Designing an antibody against a DUF1801 domain-containing protein

The target is a DUF1801 domain-containing protein from Bacteroidota, possibly just one domain of it: MKKVYSIEEYIEINSHFSDALTTLRSLINSTELEETIKWSMPTYCLNGKNVLGLGAFKNHCCIWFHQGVF

The starting antibody Fv, with heavy and light chains each numbered sequentially: VH: EVQLVESGGGVVQPGRSLRLSCAASGFTFSNYGMHWVRQAPGKGLEWVAVIWVNSIQKYYADSVKGRFTISRDNSKSTLYLQMNNLRAEDTAVYYCARRVGTADEFPFPFSGGLEYWGQGTLVTVSS VL: QSVLTQPPSVSAAPGQKVTISCSGSSSNIGDYDVSWYQQLPGTAPKLLIYDNNKRPSGIPDRFSGSKSGTSATLGITGLQTGDEADYYCGTFDDELFAKVFGGGTKLTVL

All structures and changes in binding here are computed, not measured.

Does heavy N31L + F108R strengthen or weaken the complex? Heavy N31, in CDR-H1, has no steady hold on the target, while heavy F108, in CDR-H3, lies against target W39, M41, F57 and W64. The pair is predicted to weaken it, and the variant cannot be placed reliably. A long, charged arginine may be a poor fit among those nonpolar side chains, but the two swaps cannot be judged separately.

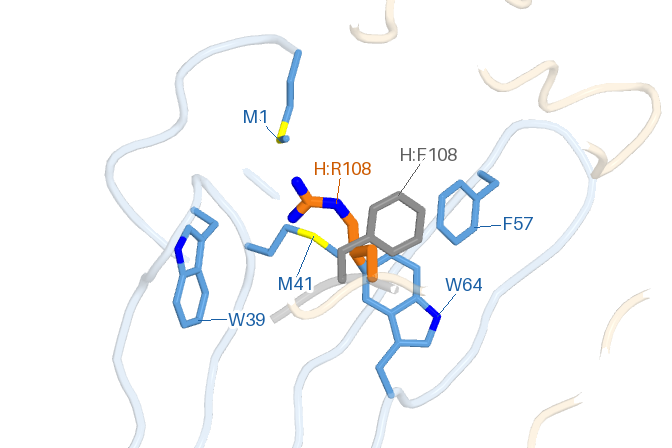
Heavy F108R near target W39, M41, F57 and W64, with the old side chain gray, the new one orange and target residues blue. Each close-up shows one of several predicted models, with close polar atoms joined by dashes; a bond that most other predictions lack is treated as absent in the text.

Is light D94Y an improvement or a regression over the running best, still the starting design? The aspartate, in CDR-L3, rests against target F57 and K58. A large predicted regression, with no trustworthy bound structure. Tyrosine probably crowds the site, and it also gives up a negative charge beside the target's lysine.

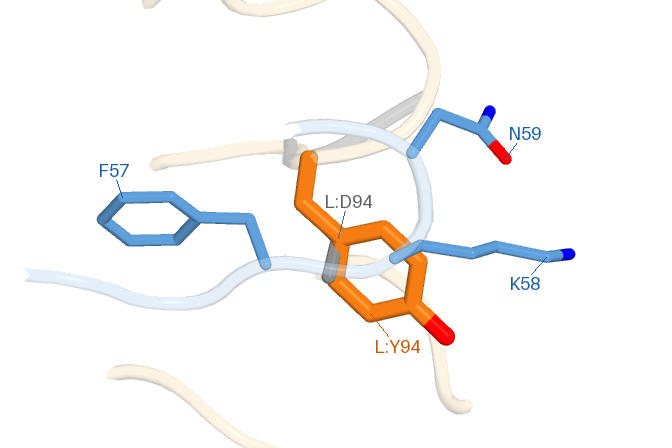
Light D94Y, laid onto the earlier design's pose, with target F57, K58 and N59.

How does heavy N31D stack up against the running best, given that this asparagine makes no lasting target contact? Roughly level in predicted binding, so it is not kept. The aspartate finds no partner either, which likely explains why adding a charge here matters so little.

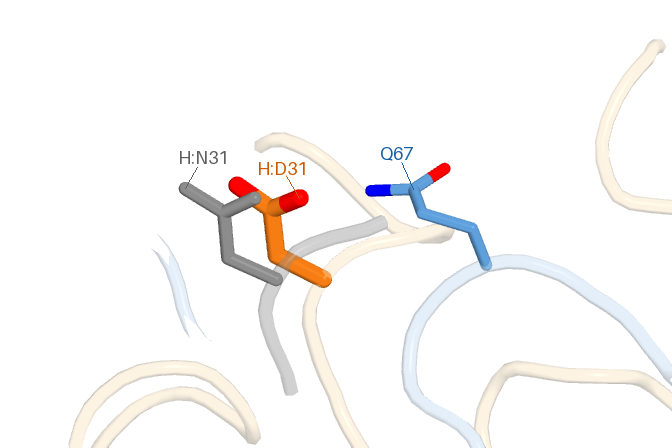
Heavy N31D near target Q67.

What does heavy V53A do to binding? This CDR-H2 valine only grazes target H66 and Q67. Decline, by prediction, and the binding arrangement becomes uncertain. Such faint contacts hardly explain the loss, though the branched side chain may help shape the loop so that heavy W52 and N54 can hydrogen-bond to the backbone of target F65.

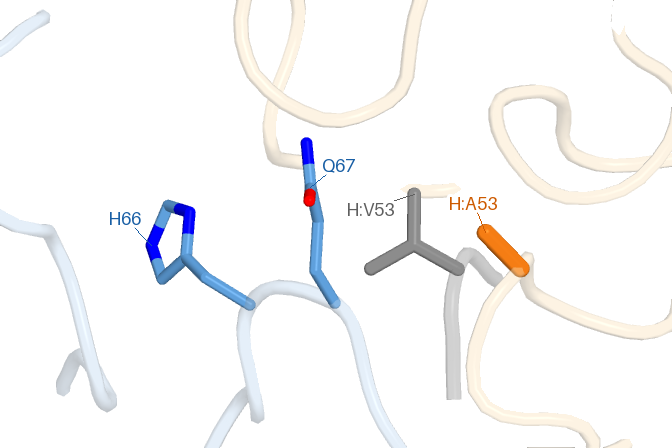
Heavy V53A beside target H66 and Q67.

Does light D94R, replacing the aspartate that leans on target F57 and K58, strengthen or weaken the complex? It is predicted to weaken it greatly, leaving no dependable pose. Arginine would put a positive charge next to target K58. Since neutral tyrosine also fares badly, however, added bulk or loss of the acid is the likelier common cause.

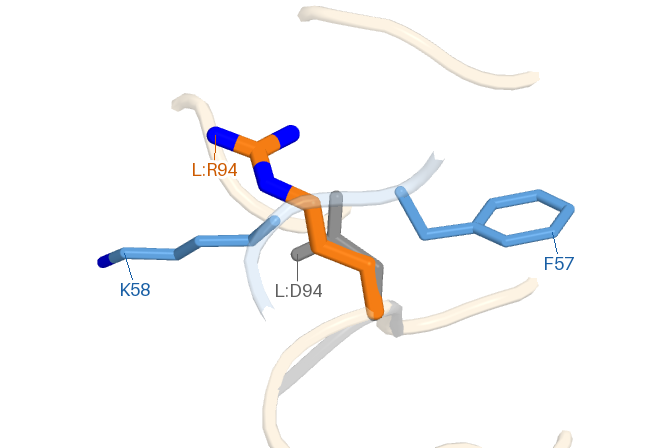
Light D94R, laid onto the earlier design's pose, with target F57 and K58.

Is light D31E an improvement or a regression? This CDR-L1 aspartate forms a salt bridge with target K2, and its backbone hydrogen-bonds to that of target M1. Neither; it is expected to bind on par with the running best and is set aside. Glutamate keeps the backbone bond but loses the salt bridge, suggesting that the charge pair contributes little.

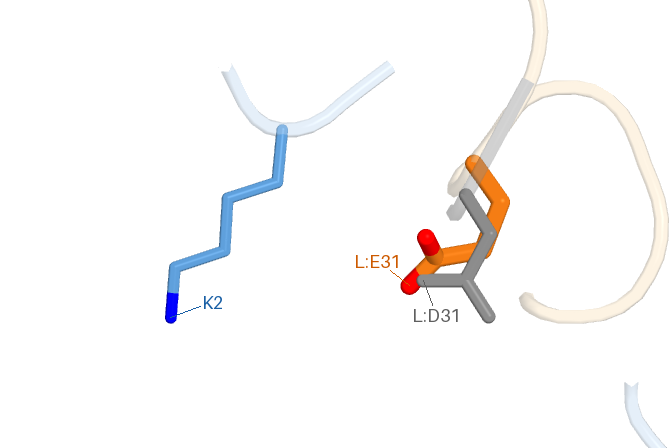
Light D31E beside target K2.

How does light F97H compare with the running best? The phenylalanine, in CDR-L3, sits against target F57 and H60. It falls behind in predicted binding. Histidine still touches both and adds a hydrogen bond to H60. Elsewhere, the backbone of heavy P107 gains a hydrogen bond to target W64, while heavy Y59 loses its own. The new bonds apparently do not make up for a smaller, more polar ring in a spot that seems to prefer a nonpolar one.

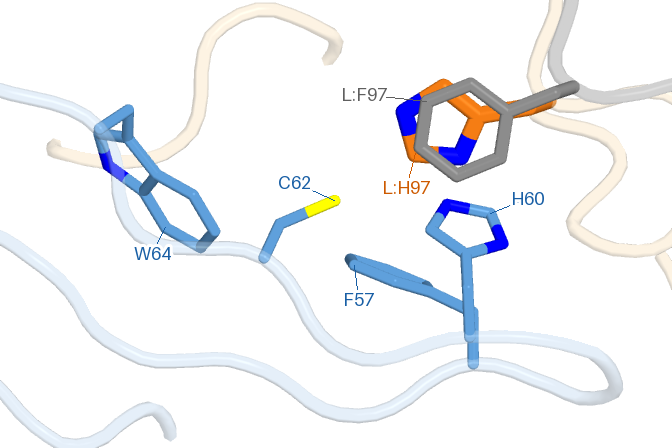
Light F97H among target F57, H60, C62 and W64.

What verdict describes the effect of heavy Y59F + light Y32F on binding? Heavy Y59, in CDR-H2, hydrogen-bonds to target W64, and light Y32, in CDR-L1, contacts target M1 and F57. Improvement, as modelled, and this variant becomes the running best. Heavy F59 now nestles against W64, and light F32 keeps the tyrosine's neighbors.

The surroundings shift too. Heavy P107 gains contact with target W64 and H66, and the backbone of heavy D104 bonds to H66. Heavy W52 loses touch with H66, and heavy N54 and Q57 lose their bonds to the target's F65 backbone. Rings without hydroxyls may settle more easily against nonpolar surface, but neither swap can take the credit alone.

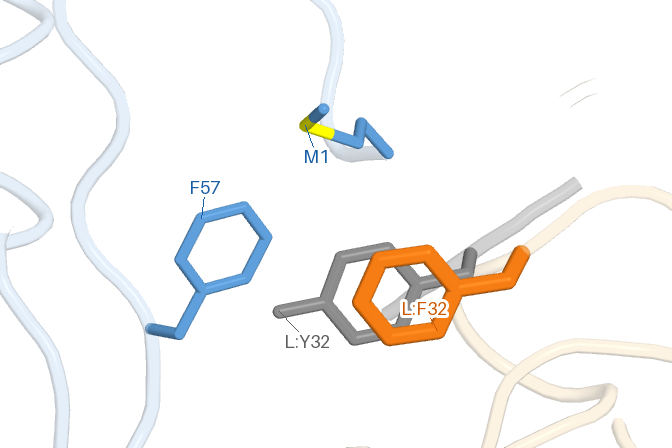
Light Y32F beside target M1 and F57.

Does light E95D strengthen or weaken the complex? The glutamate, in CDR-L3, lies along target K58 and forms a salt bridge with it. The swap is predicted to strengthen it and is carried forward. Aspartate makes the same contacts, so they do not explain the gain. Perhaps the shorter side chain gives up less freedom of movement when it pairs with the lysine.

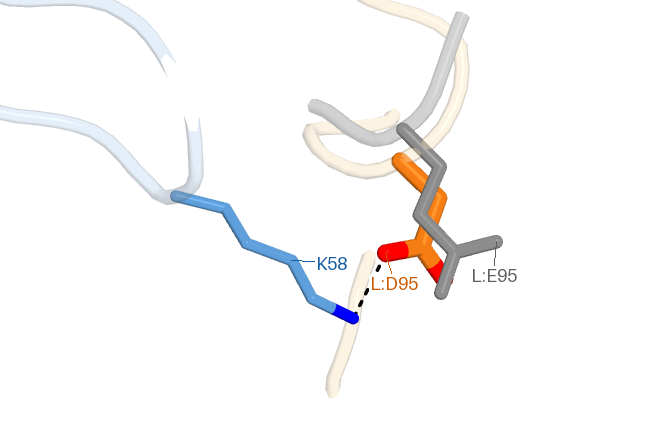
Light E95D beside target K58.

Is heavy P107A + light D31E an improvement or a regression over the running best? Heavy P107, in CDR-H3, now touches target W39, M41, W64 and H66, while light D31 touches target K2 and shares a backbone hydrogen bond with M1. A steep regression in the prediction, with no reliable placement. Light D31E made little difference in an earlier background, so suspicion falls on the proline, although it is not tested alone. Alanine would offer less surface to the target and leave the loop more flexible.

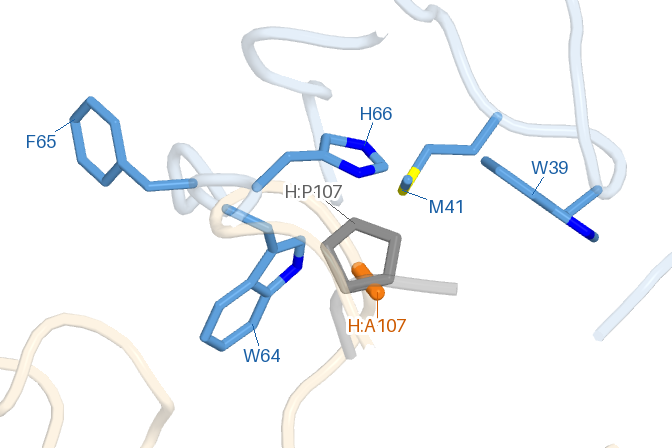
Heavy P107A, laid onto the earlier design's pose, with target W39, M41, W64, F65 and H66.

How does light F97Y stack up, with the phenylalanine at this point touching target F57, H60 and W64? Far behind the running best in predicted binding, and its position on the target is unresolved. Tyrosine adds only a hydroxyl, which may lack room or a bonding partner. As with histidine, a polar group seems unwelcome here.

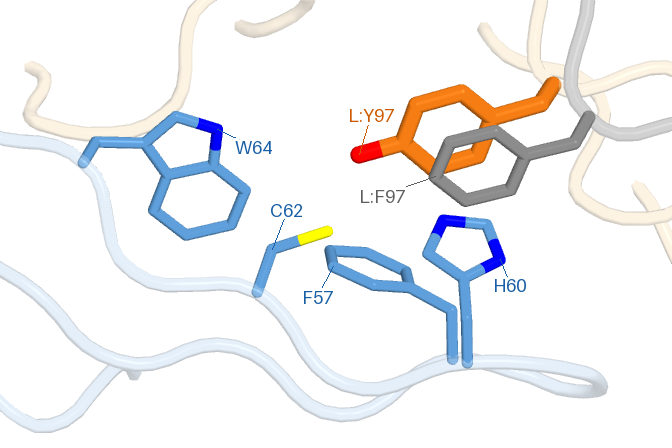
Light F97Y among target F57, H60, C62 and W64.

What follows for binding from heavy F108N, where the ring currently contacts target F57 and W64? Improvement, according to the prediction, and the swap joins the running best. Asparagine stays against W64 but no longer reaches F57. The backbone hydrogen bond to target H66 passes from heavy D104 to heavy F106, which lets go of target W39 and M41, and D104 gains a bond to the backbone of target N50.

A smaller residue may let CDR-H3 settle into a better arrangement. If so, any trouble from the earlier arginine would stem from its length or charge rather than from loss of the ring.

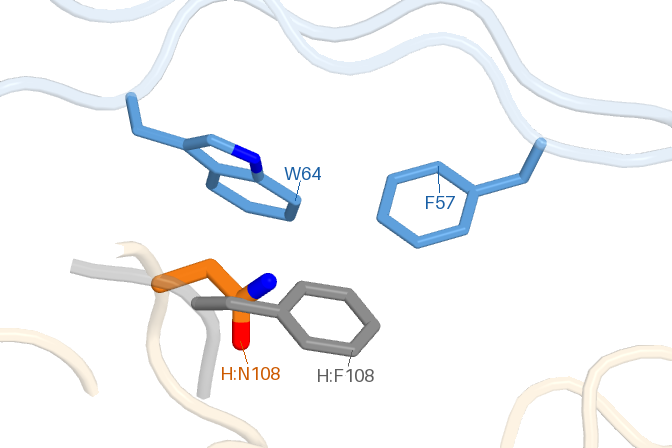
Heavy F108N near target F57 and W64.

Does light F97N, removing the ring that meets target F57 and H60, strengthen or weaken the complex? The computed complex is much weaker, and no convincing pose emerges. Asparagine is small and polar and probably cannot cover the same surface. Together with histidine and tyrosine, it points to a need for a nonpolar side chain of about phenylalanine's size.

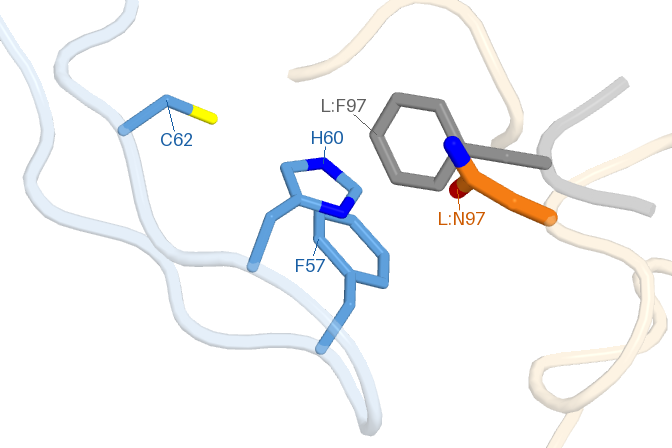
Light F97N among target F57, H60 and C62.

Is light A98S an improvement or a regression? This CDR-L3 alanine has no consistent contact with the target. Neither; predicted binding is on par, and the running best stands. Serine does not engage the target either, so its hydroxyl presumably has little to help or hinder.

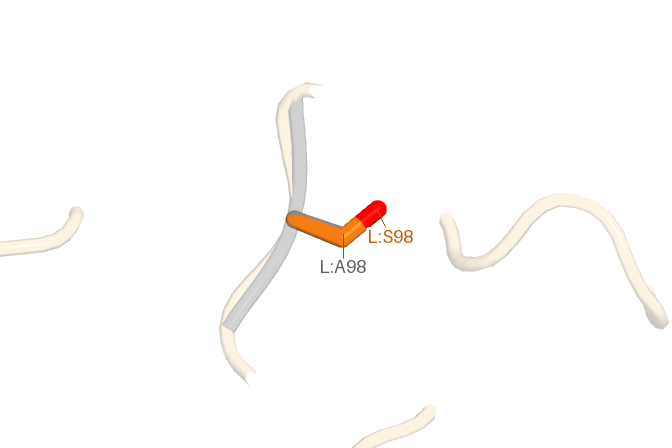
Light A98S, with no target residue close enough to be drawn.

How does light D94R + F97G measure up against the running best? Light D94 touches target F57 and K58 and now hydrogen-bonds to the K58 backbone, while light F97 lies against target F57 and H60. Far behind, the prediction says, with no credible bound arrangement. Arginine already did badly alone, so glycine's share is unknown, but the pair removes both the acid and the ring that CDR-L3 presents to this target loop.

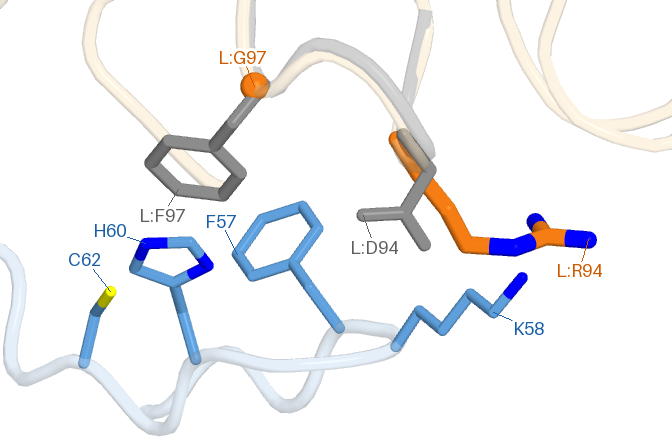
Light D94R + F97G, laid onto the earlier design's pose, with target F57, K58, H60 and C62.

The best design overall carries heavy Y59F + F108N and light Y32F + E95D. It is predicted to bind far better than the start, with moderate confidence in the modelled interface: VH: EVQLVESGGGVVQPGRSLRLSCAASGFTFSNYGMHWVRQAPGKGLEWVAVIWVNSIQKFYADSVKGRFTISRDNSKSTLYLQMNNLRAEDTAVYYCARRVGTADEFPNPFSGGLEYWGQGTLVTVSS VL: QSVLTQPPSVSAAPGQKVTISCSGSSSNIGDFDVSWYQQLPGTAPKLLIYDNNKRPSGIPDRFSGSKSGTSATLGITGLQTGDEADYYCGTFDDDLFAKVFGGGTKLTVL

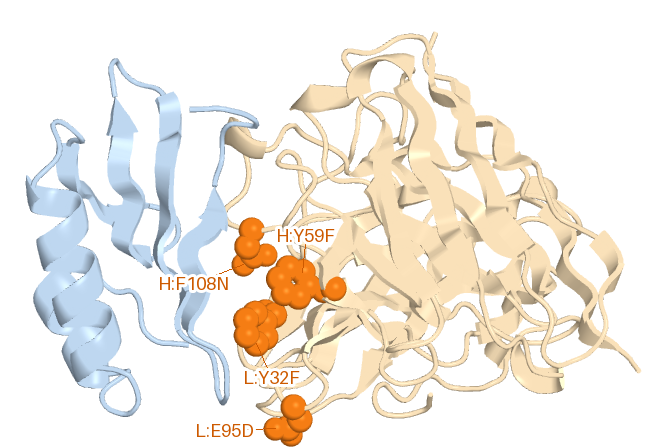
The whole final complex, with the target pale blue, the binder pale orange and the side chains that differ from the start as orange spheres.

What does this target want from a binder? At its loop around F57, K58 and H60, the predictions favor nonpolar rings and short acids. Light F32, F92 and F97 gather around target F57, with light F97 also reaching H60. Light D94 bonds to the target's K58 backbone, and light D95 pairs with its charge.

Along the target strand from I63 to F65, the favored design surrounds W64 with heavy Q57, F59, N108 and P109, while heavy W52 and Q57 hydrogen-bond to the strand's backbone. Heavy P107 covers target W39 and M41, and nearby CDR-H3 backbone groups bond to target N50 and H66. Several of these binder positions are never varied, so their roles rest on the modelled structure alone.

The predictions favor keeping valine at heavy 53, probably proline at heavy 107, and compact asparagine over phenylalanine at heavy 108. They argue against bulky or positive side chains at light 94 and polar replacements at light 97, even one that adds a hydrogen bond. Conservative swaps at heavy 31, light 31 and light 98 are expected to offer little.